Changing a minibinder against a bacterial DUF6922 domain-containing protein

Target sequence: MEFNKNLFWDVQVETLDLEKHARFIIERVVSRGNRQDWQLLKRVYGKERIRDEAVRIRSLDKKTVSFLSVYLGLEKAEFRCCS

Starting binder, 94 residues: NPPPFVLTKENLVKMLKGFLNPNKPPDIVIRVKFLNDPDVPYRVEINKGGKVEIKEFSSSEELMDFLFEHVFQKAEVRTIKVEKDSVVMTLALQ

The predicted pose of the binder on its target:
Amino acid sequence: MEFNKNLFWDVQVETLDLEKHARFIIERVVSRGNRQDWQLLKRVYGKERIRDEAVRIRSLDKKTVSFLSVYLGLEKAEFRCCS
Amino acid sequence: NPPPFVLTKENLVKMLKGFLNPNKPPDIVIRVKFLNDPDVPYRVEINKGGKVEIKEFSSSEELMDFLFEHVFQKAEVRTIKVEKDSVVMTLALQ
């Protein structure tokens, strides 16, 4: 896994599975990632998977929701964190 | 399947309103100009202490990557001004 290891300071990075832990990885990158992490996220999962997982994240701050809603073409009410 | 993403003046303003923090002193002024050139639709002027850097982007995706790095992750938006062909933001670095 080539995401910045500093995003996962609180877990054993070796135990992260790209498919099983997709939502967790997506949340960390959109909340704390740098440009390279964001670009990698888009390559690994694709826009559709990011959309499907992002709407199911339980907690996102206002700034992150604003970015994602515009990028993904969604209303804020479509996010679990906001409904 | 969703339509191709196009960053417009309207949805950029919507995004930036979610980044607002009016209580932080500004450090940087960024102007996003919307050009009528399909090869270079976006020009960004970055003013930092009177020194101006200009960047141009050929796609909405490239501009969003720039905004992710330089605005969303690194700054708070203090003000937003909408002009005929531009959106101007003042930023406070985190």
């Amino acid at each position: 896994m080539e995401f910045n290891k500093n995003l996962f300071w609180d877990v054993q990075v070796e135990t992260l599975d790209l498919e099983k832990h997709a939502r967790f990885i997506i949340e960390r990158v959109v909340s704390r990632g740098n440009r390279q992490d964001w670009q990698l996220l888009k390559r690994v999962y694709g826009k559709e998977r990011i959309r499907d997982e992002a709407v199911r994240i339980r907690s996102l701050d206002k700034k992150t929701v604003s970015f994602l809603s515009v990028y993904l073409g969604l209303e804020k009410a479509e996010f679990r964190c906001c409904s | 399947n969703p339509p191709p993403f196009v960053l417009t003046k309207e949805n950029l303003v919507k995004m930036l309103k979610g980044f607002l923090n009016p209580n932080k002193p500004p450090d940087i002024v960024i102007r996003v100009k919307f050009l009528n050139d399909p090869d270079v639709p976006y020009r960004v002027e970055i003013n930092k202490g009177g020194k101006v850097e200009i960047k141009e982007f050929s796609s909405s995706e490239e501009l969003m990557d720039f905004l992710f790095e330089h605005v969303f992750q690194k700054a708070e938006v203090r003000t937003i001004k909408v002009e005929k062909d531009s959106v101007v933001m003042t930023l406070a670095l985190q």

The site on the target was mostly helical. Its hydrophobic patch, made up of Val30, Trp38, Phe67, Val70 and Tyr71, was bordered by the positively charged Arg35, Lys42 and Lys63. The binder's second helix laid Met64, Phe68 and Phe72 on the patch, while its Glu61, Asp65 and Glu69 paired with the charged rim. Binder residues in and around the first helix covered target Val70 and its neighbours. The structures and all effects on binding described here are a prediction model's plausible guesses, not measurements.

The first design, Glu61Asp/Glu69Tyr, was a poorer predicted binder than the start. Both changes lay in the second helix. Binder Glu61 had formed a salt bridge with target Lys42 and a hydrogen bond with Tyr71, and the shorter aspartate hardly reached either. Tyr69 rested against target Asn34, Arg35, Trp38 and Phe67 but gave up the salt bridge to Arg35. Although binder Glu62 picked up that arginine, the new contacts apparently did not repay the losses.

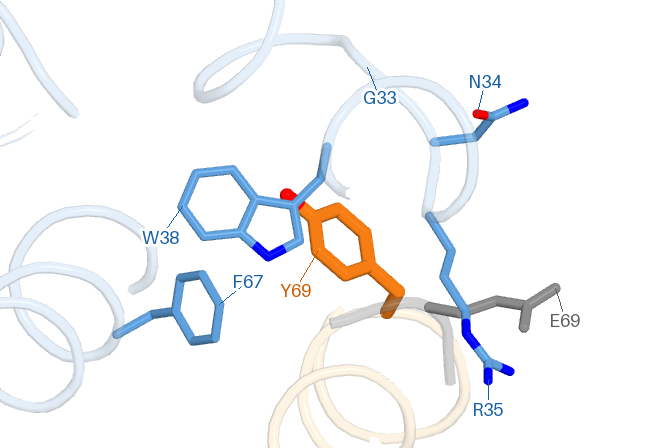
Binder change Glu69Tyr near target Arg35 and Trp38, with the old side chain gray, the new one orange and target residues blue. These views use one predicted model apiece and draw its polar contacts as dashes; the text follows the consensus of the predictions, so the two can differ.

With Asn11Ser/Glu61Ala, computed binding also went down. Serine in the first helix kept little of the asparagine's contact with target Val70, and alanine could bond with neither Lys42 nor Tyr71 of the target. Two setbacks involving Glu61 suggested that its length and charge mattered, though it was never changed alone.

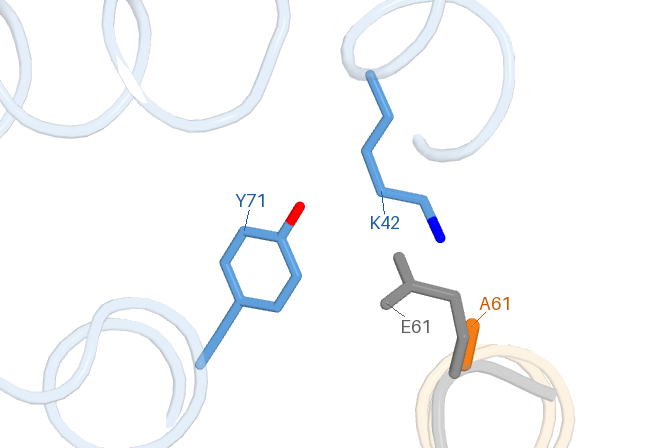
Binder change Glu61Ala beside target Lys42 and Tyr71.

Phe68His/Phe72Gln was predicted to impair binding. These two rings of the second helix had covered the target around Trp38 and Phe67. Both polar replacements hydrogen-bonded to the backbone of target Val30, and Gln72 also to Thr64, but each packed against fewer residues. Polar groups must shed water to enter an interface, so the added bonds probably returned less than the hydrophobic packing had.

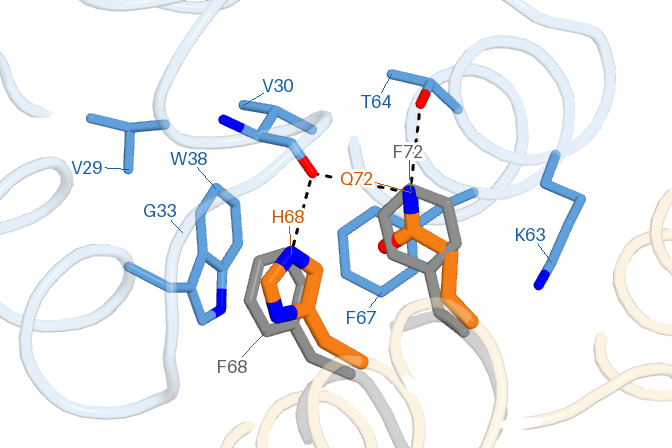
Binder changes Phe68His/Phe72Gln among target Val30, Trp38, Lys63, Thr64 and Phe67.

Leu7Tyr was expected to be a much weaker binder. The leucine, in the loop before the first helix, had only grazed target Val70, and tyrosine found no lasting partner. Binder Phe19 also lost contact with target Ser66. These small differences did not explain so large a drop, but the bulkier ring may have fitted poorly within the binder itself.

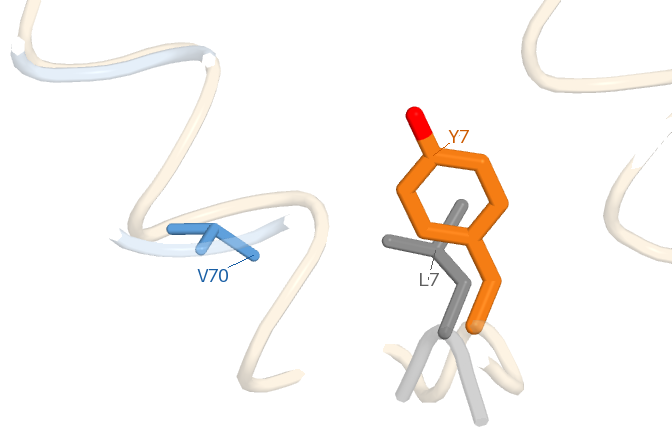
Binder change Leu7Tyr near target Val70.

Pro2Glu/Leu93Ala left predicted binding about the same, so the starting design remained the current lead. Glu2 gained salt bridges with target Lys47 and Arg51, while position 93, in the last strand, stayed clear of the target. Exposed salt bridges near a chain end often add little, which may have been the case here.

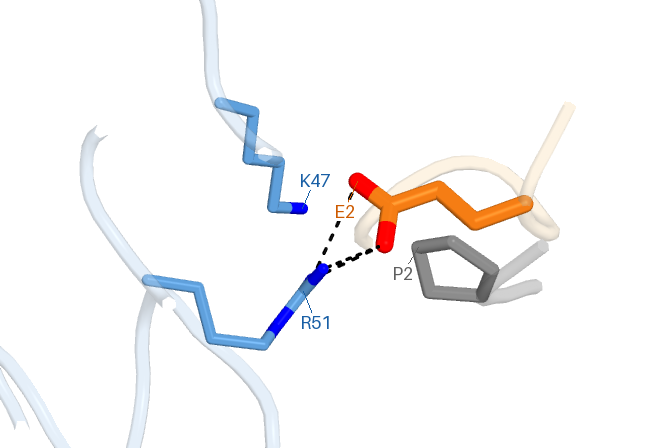
Binder change Pro2Glu with target Lys47 and Arg51.

Val29Thr/Phe66Trp was a better predicted binder and became the current lead. Binder position 29, in the first strand, made no steady target contact before or after. Trp66, in the second helix, just brushed target Arg35. So little new contact could not readily explain the gain, and neither change could be credited alone.

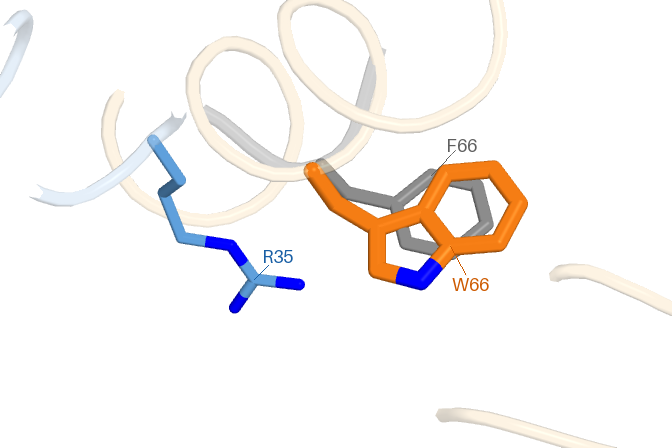
Binder change Phe66Trp near target Arg35.

On that new lead, Gln73Pro/Ala75Lys sent computed binding sharply down. Binder Gln73 had hydrogen-bonded to the backbone of target Val30. Proline lost that bond, although its backbone bonded to target Lys63, as that of position 75 still did. Proline may have strained the end of the second helix, or the added lysine may have been unwelcome near a positive target residue.

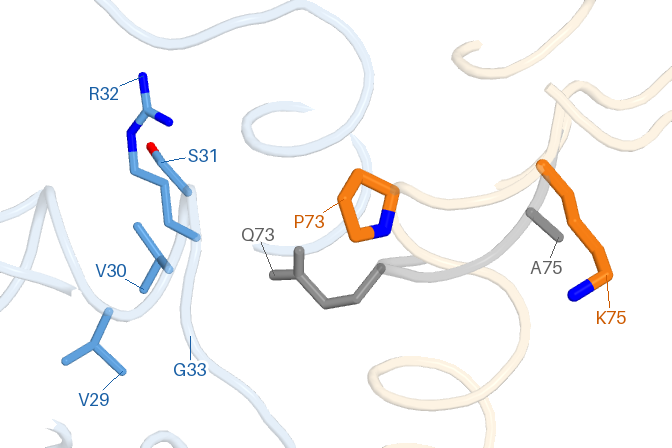
Binder changes Gln73Pro/Ala75Lys with the target stretch from Val29 to Gly33.

Lys33Asn made no real difference to predicted binding and was not kept. Neither side chain at this first-strand position had steady contact with the target, consistent with the neutral result.

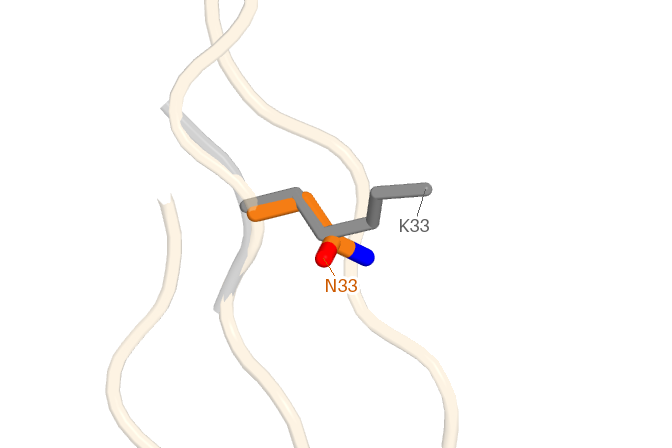
Binder change Lys33Asn, with no target residue close enough to draw.

The design with Glu76Arg/Gln94Arg was expected to be a weaker binder. Glu76 in the fourth strand and Gln94 at the chain end had both lightly touched target Lys63, and neither arginine held on to it. The backbone hydrogen bond from binder Ala75 to that lysine vanished too. Repulsion between like charges was a plausible cause.

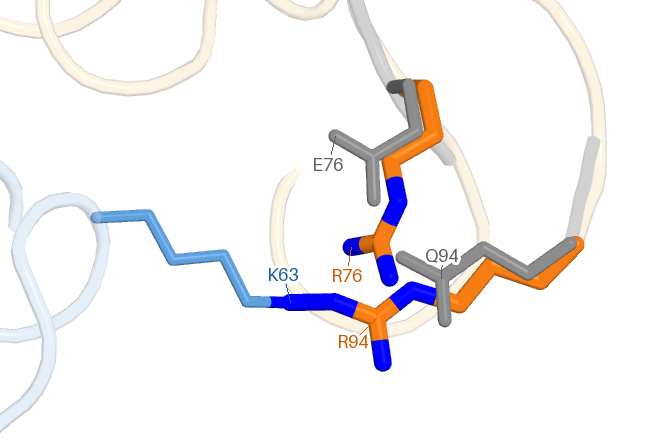
Binder changes Glu76Arg/Gln94Arg near target Lys63.

Computed binding held roughly level with Glu76Tyr, and the current lead stayed. The tyrosine lay against target Lys63, which the glutamate only skimmed in this lead, so there seemed to be little to lose in the exchange.

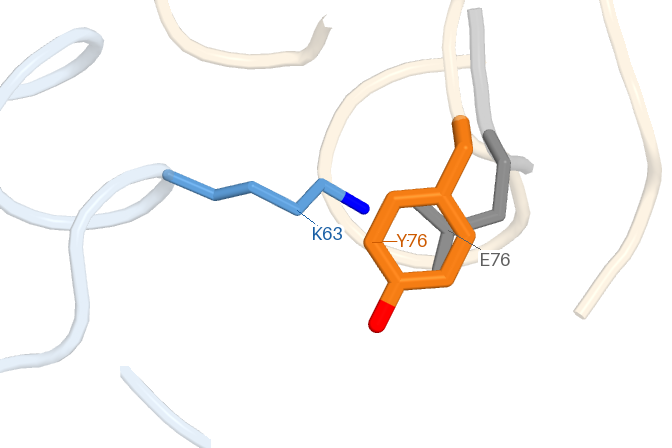
Binder change Glu76Tyr beside target Lys63.

Ile54Val/Thr90Val was predicted to improve binding, and both changes joined the current lead. They sat in the third and fifth strands, with no steady target contact before or after. The contacts offered no explanation, though valine suits strands and an effect through the binder's fold was possible.

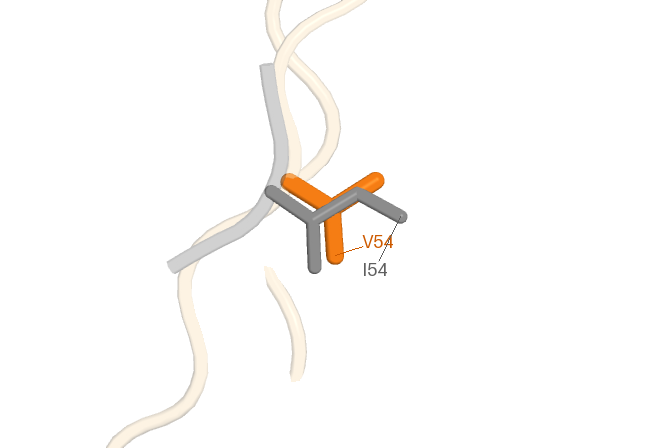
Binder change Ile54Val, with no target residue near enough to show.

Glu76Tyr was then tried on the updated lead, where it gave a poorer predicted binder. Here Glu76 had a salt bridge with target Lys63, which tyrosine replaced with simple packing. Binder Phe19 also lost contact with target Phe67, and binder Phe68 with target Arg35. The same change probably cost more this time because it displaced a more useful interaction.

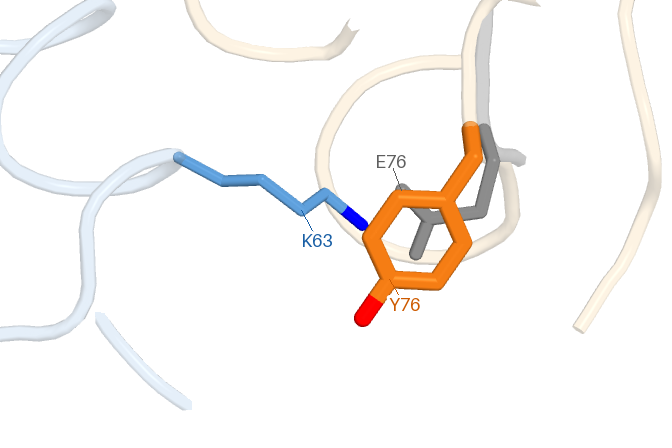
Binder change Glu76Tyr in the updated lead, with target Lys63.

Phe5Met/Asn11Glu lowered computed binding. Phe5, in the binder's opening loop, had spanned target Val70 and Tyr71, whereas methionine retained only Tyr71. Glu11 scarcely met Val70, against which the asparagine had rested. Both changes thus reduced the cover over one hydrophobic residue, a likely reason for the decline.

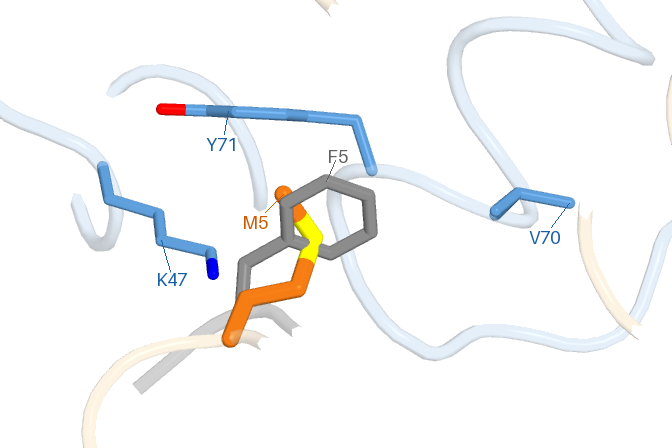
Binder change Phe5Met with target Lys47, Val70 and Tyr71.

Phe19Glu was expected to be a stronger binder and became the current lead. In the loop after the first helix, the phenylalanine had lain against target Lys63, Ser66 and Phe67, while glutamate leaned on target Lys62 instead. Binder Asp65 gained packing with target Trp38, although Phe68 and Phe72 lost some of theirs. An acid may suit this lysine-rich edge better than a ring does, even though no salt bridge appeared.

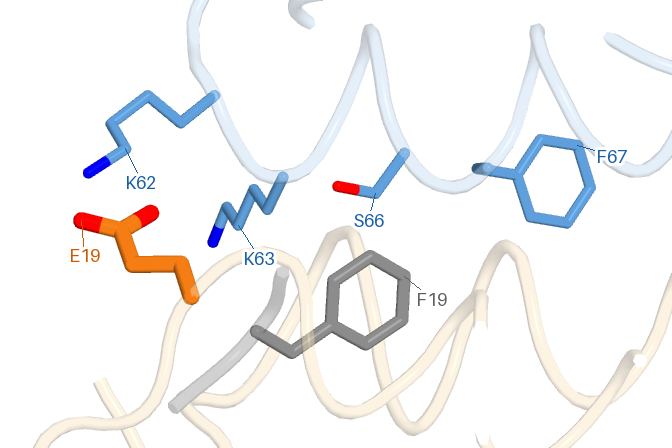
Binder change Phe19Glu among target Lys62, Lys63, Ser66 and Phe67.

Asn21Arg, in the same loop, was predicted to impair binding severely. Neither residue made steady target contact. However, binder Glu19 gained contacts with target Lys63, while binder Ala75 lost its backbone bond to that lysine. The added positive charge may have disturbed this region indirectly.

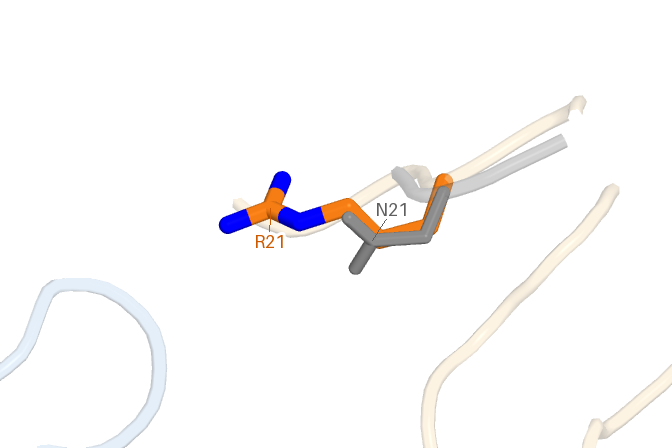
Binder change Asn21Arg, with no target residue within drawing range.

Asn11Gln/Phe72His gave a far poorer predicted binder. Gln11 largely let go of target Val70, and binder Phe5 lost its contact there as well. His72 kept the contacts with target Lys63 and Phe67 and added a hydrogen bond to the backbone of Val30. As with glutamine earlier, a polar residue at position 72 brought extra bonding in a design that fared worse, though either change could have been responsible.

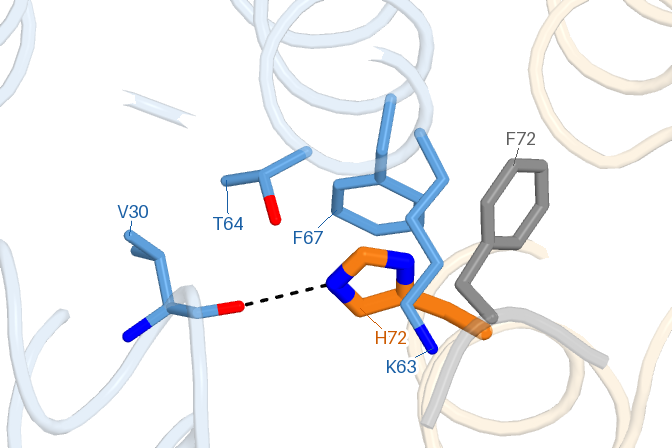
Binder change Phe72His with target Val30, Lys63, Thr64 and Phe67.

The best design carried Phe19Glu/Val29Thr/Ile54Val/Phe66Trp/Thr90Val. It was a far better predicted binder than the start, and its interface was modelled with confidence.

Final sequence: NPPPFVLTKENLVKMLKGELNPNKPPDITIRVKFLNDPDVPYRVEINKGGKVEVKEFSSSEELMDWLFEHVFQKAEVRTIKVEKDSVVMVLALQ

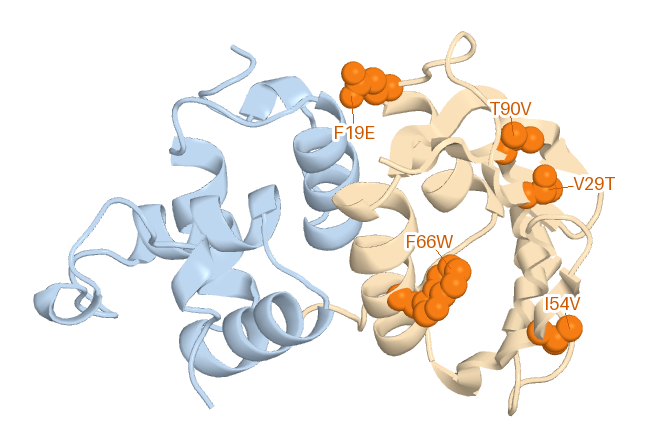
The whole final complex, with the target pale blue, the binder pale orange and side chains that differ from the start as orange spheres.

The predictions favored a binder with a hydrophobic centre and an acidic rim. Binder Met15, Met64, Phe68 and Phe72 surrounded target Phe67, while Phe5 and Asn11 covered target Val70. Binder Glu61, Asp65 and Glu69 paired with target Lys42 and Arg35, and binder Lys14 with target Glu75. Near target Lys62 and Lys63, the preferred arrangement had glutamates at binder positions 19 and 76 and an intact backbone bond from Ala75. Paired changes with little or no target contact also helped, for reasons that remained unclear.

The predictions disfavored tyrosine at binder position 7 and arginine at 21. On the less certain evidence of paired changes, they also argued against polar residues at 68 and 72, shorter side chains at 61, replacing Phe5 or Asn11, proline at 73, and added positive charge near target Lys63.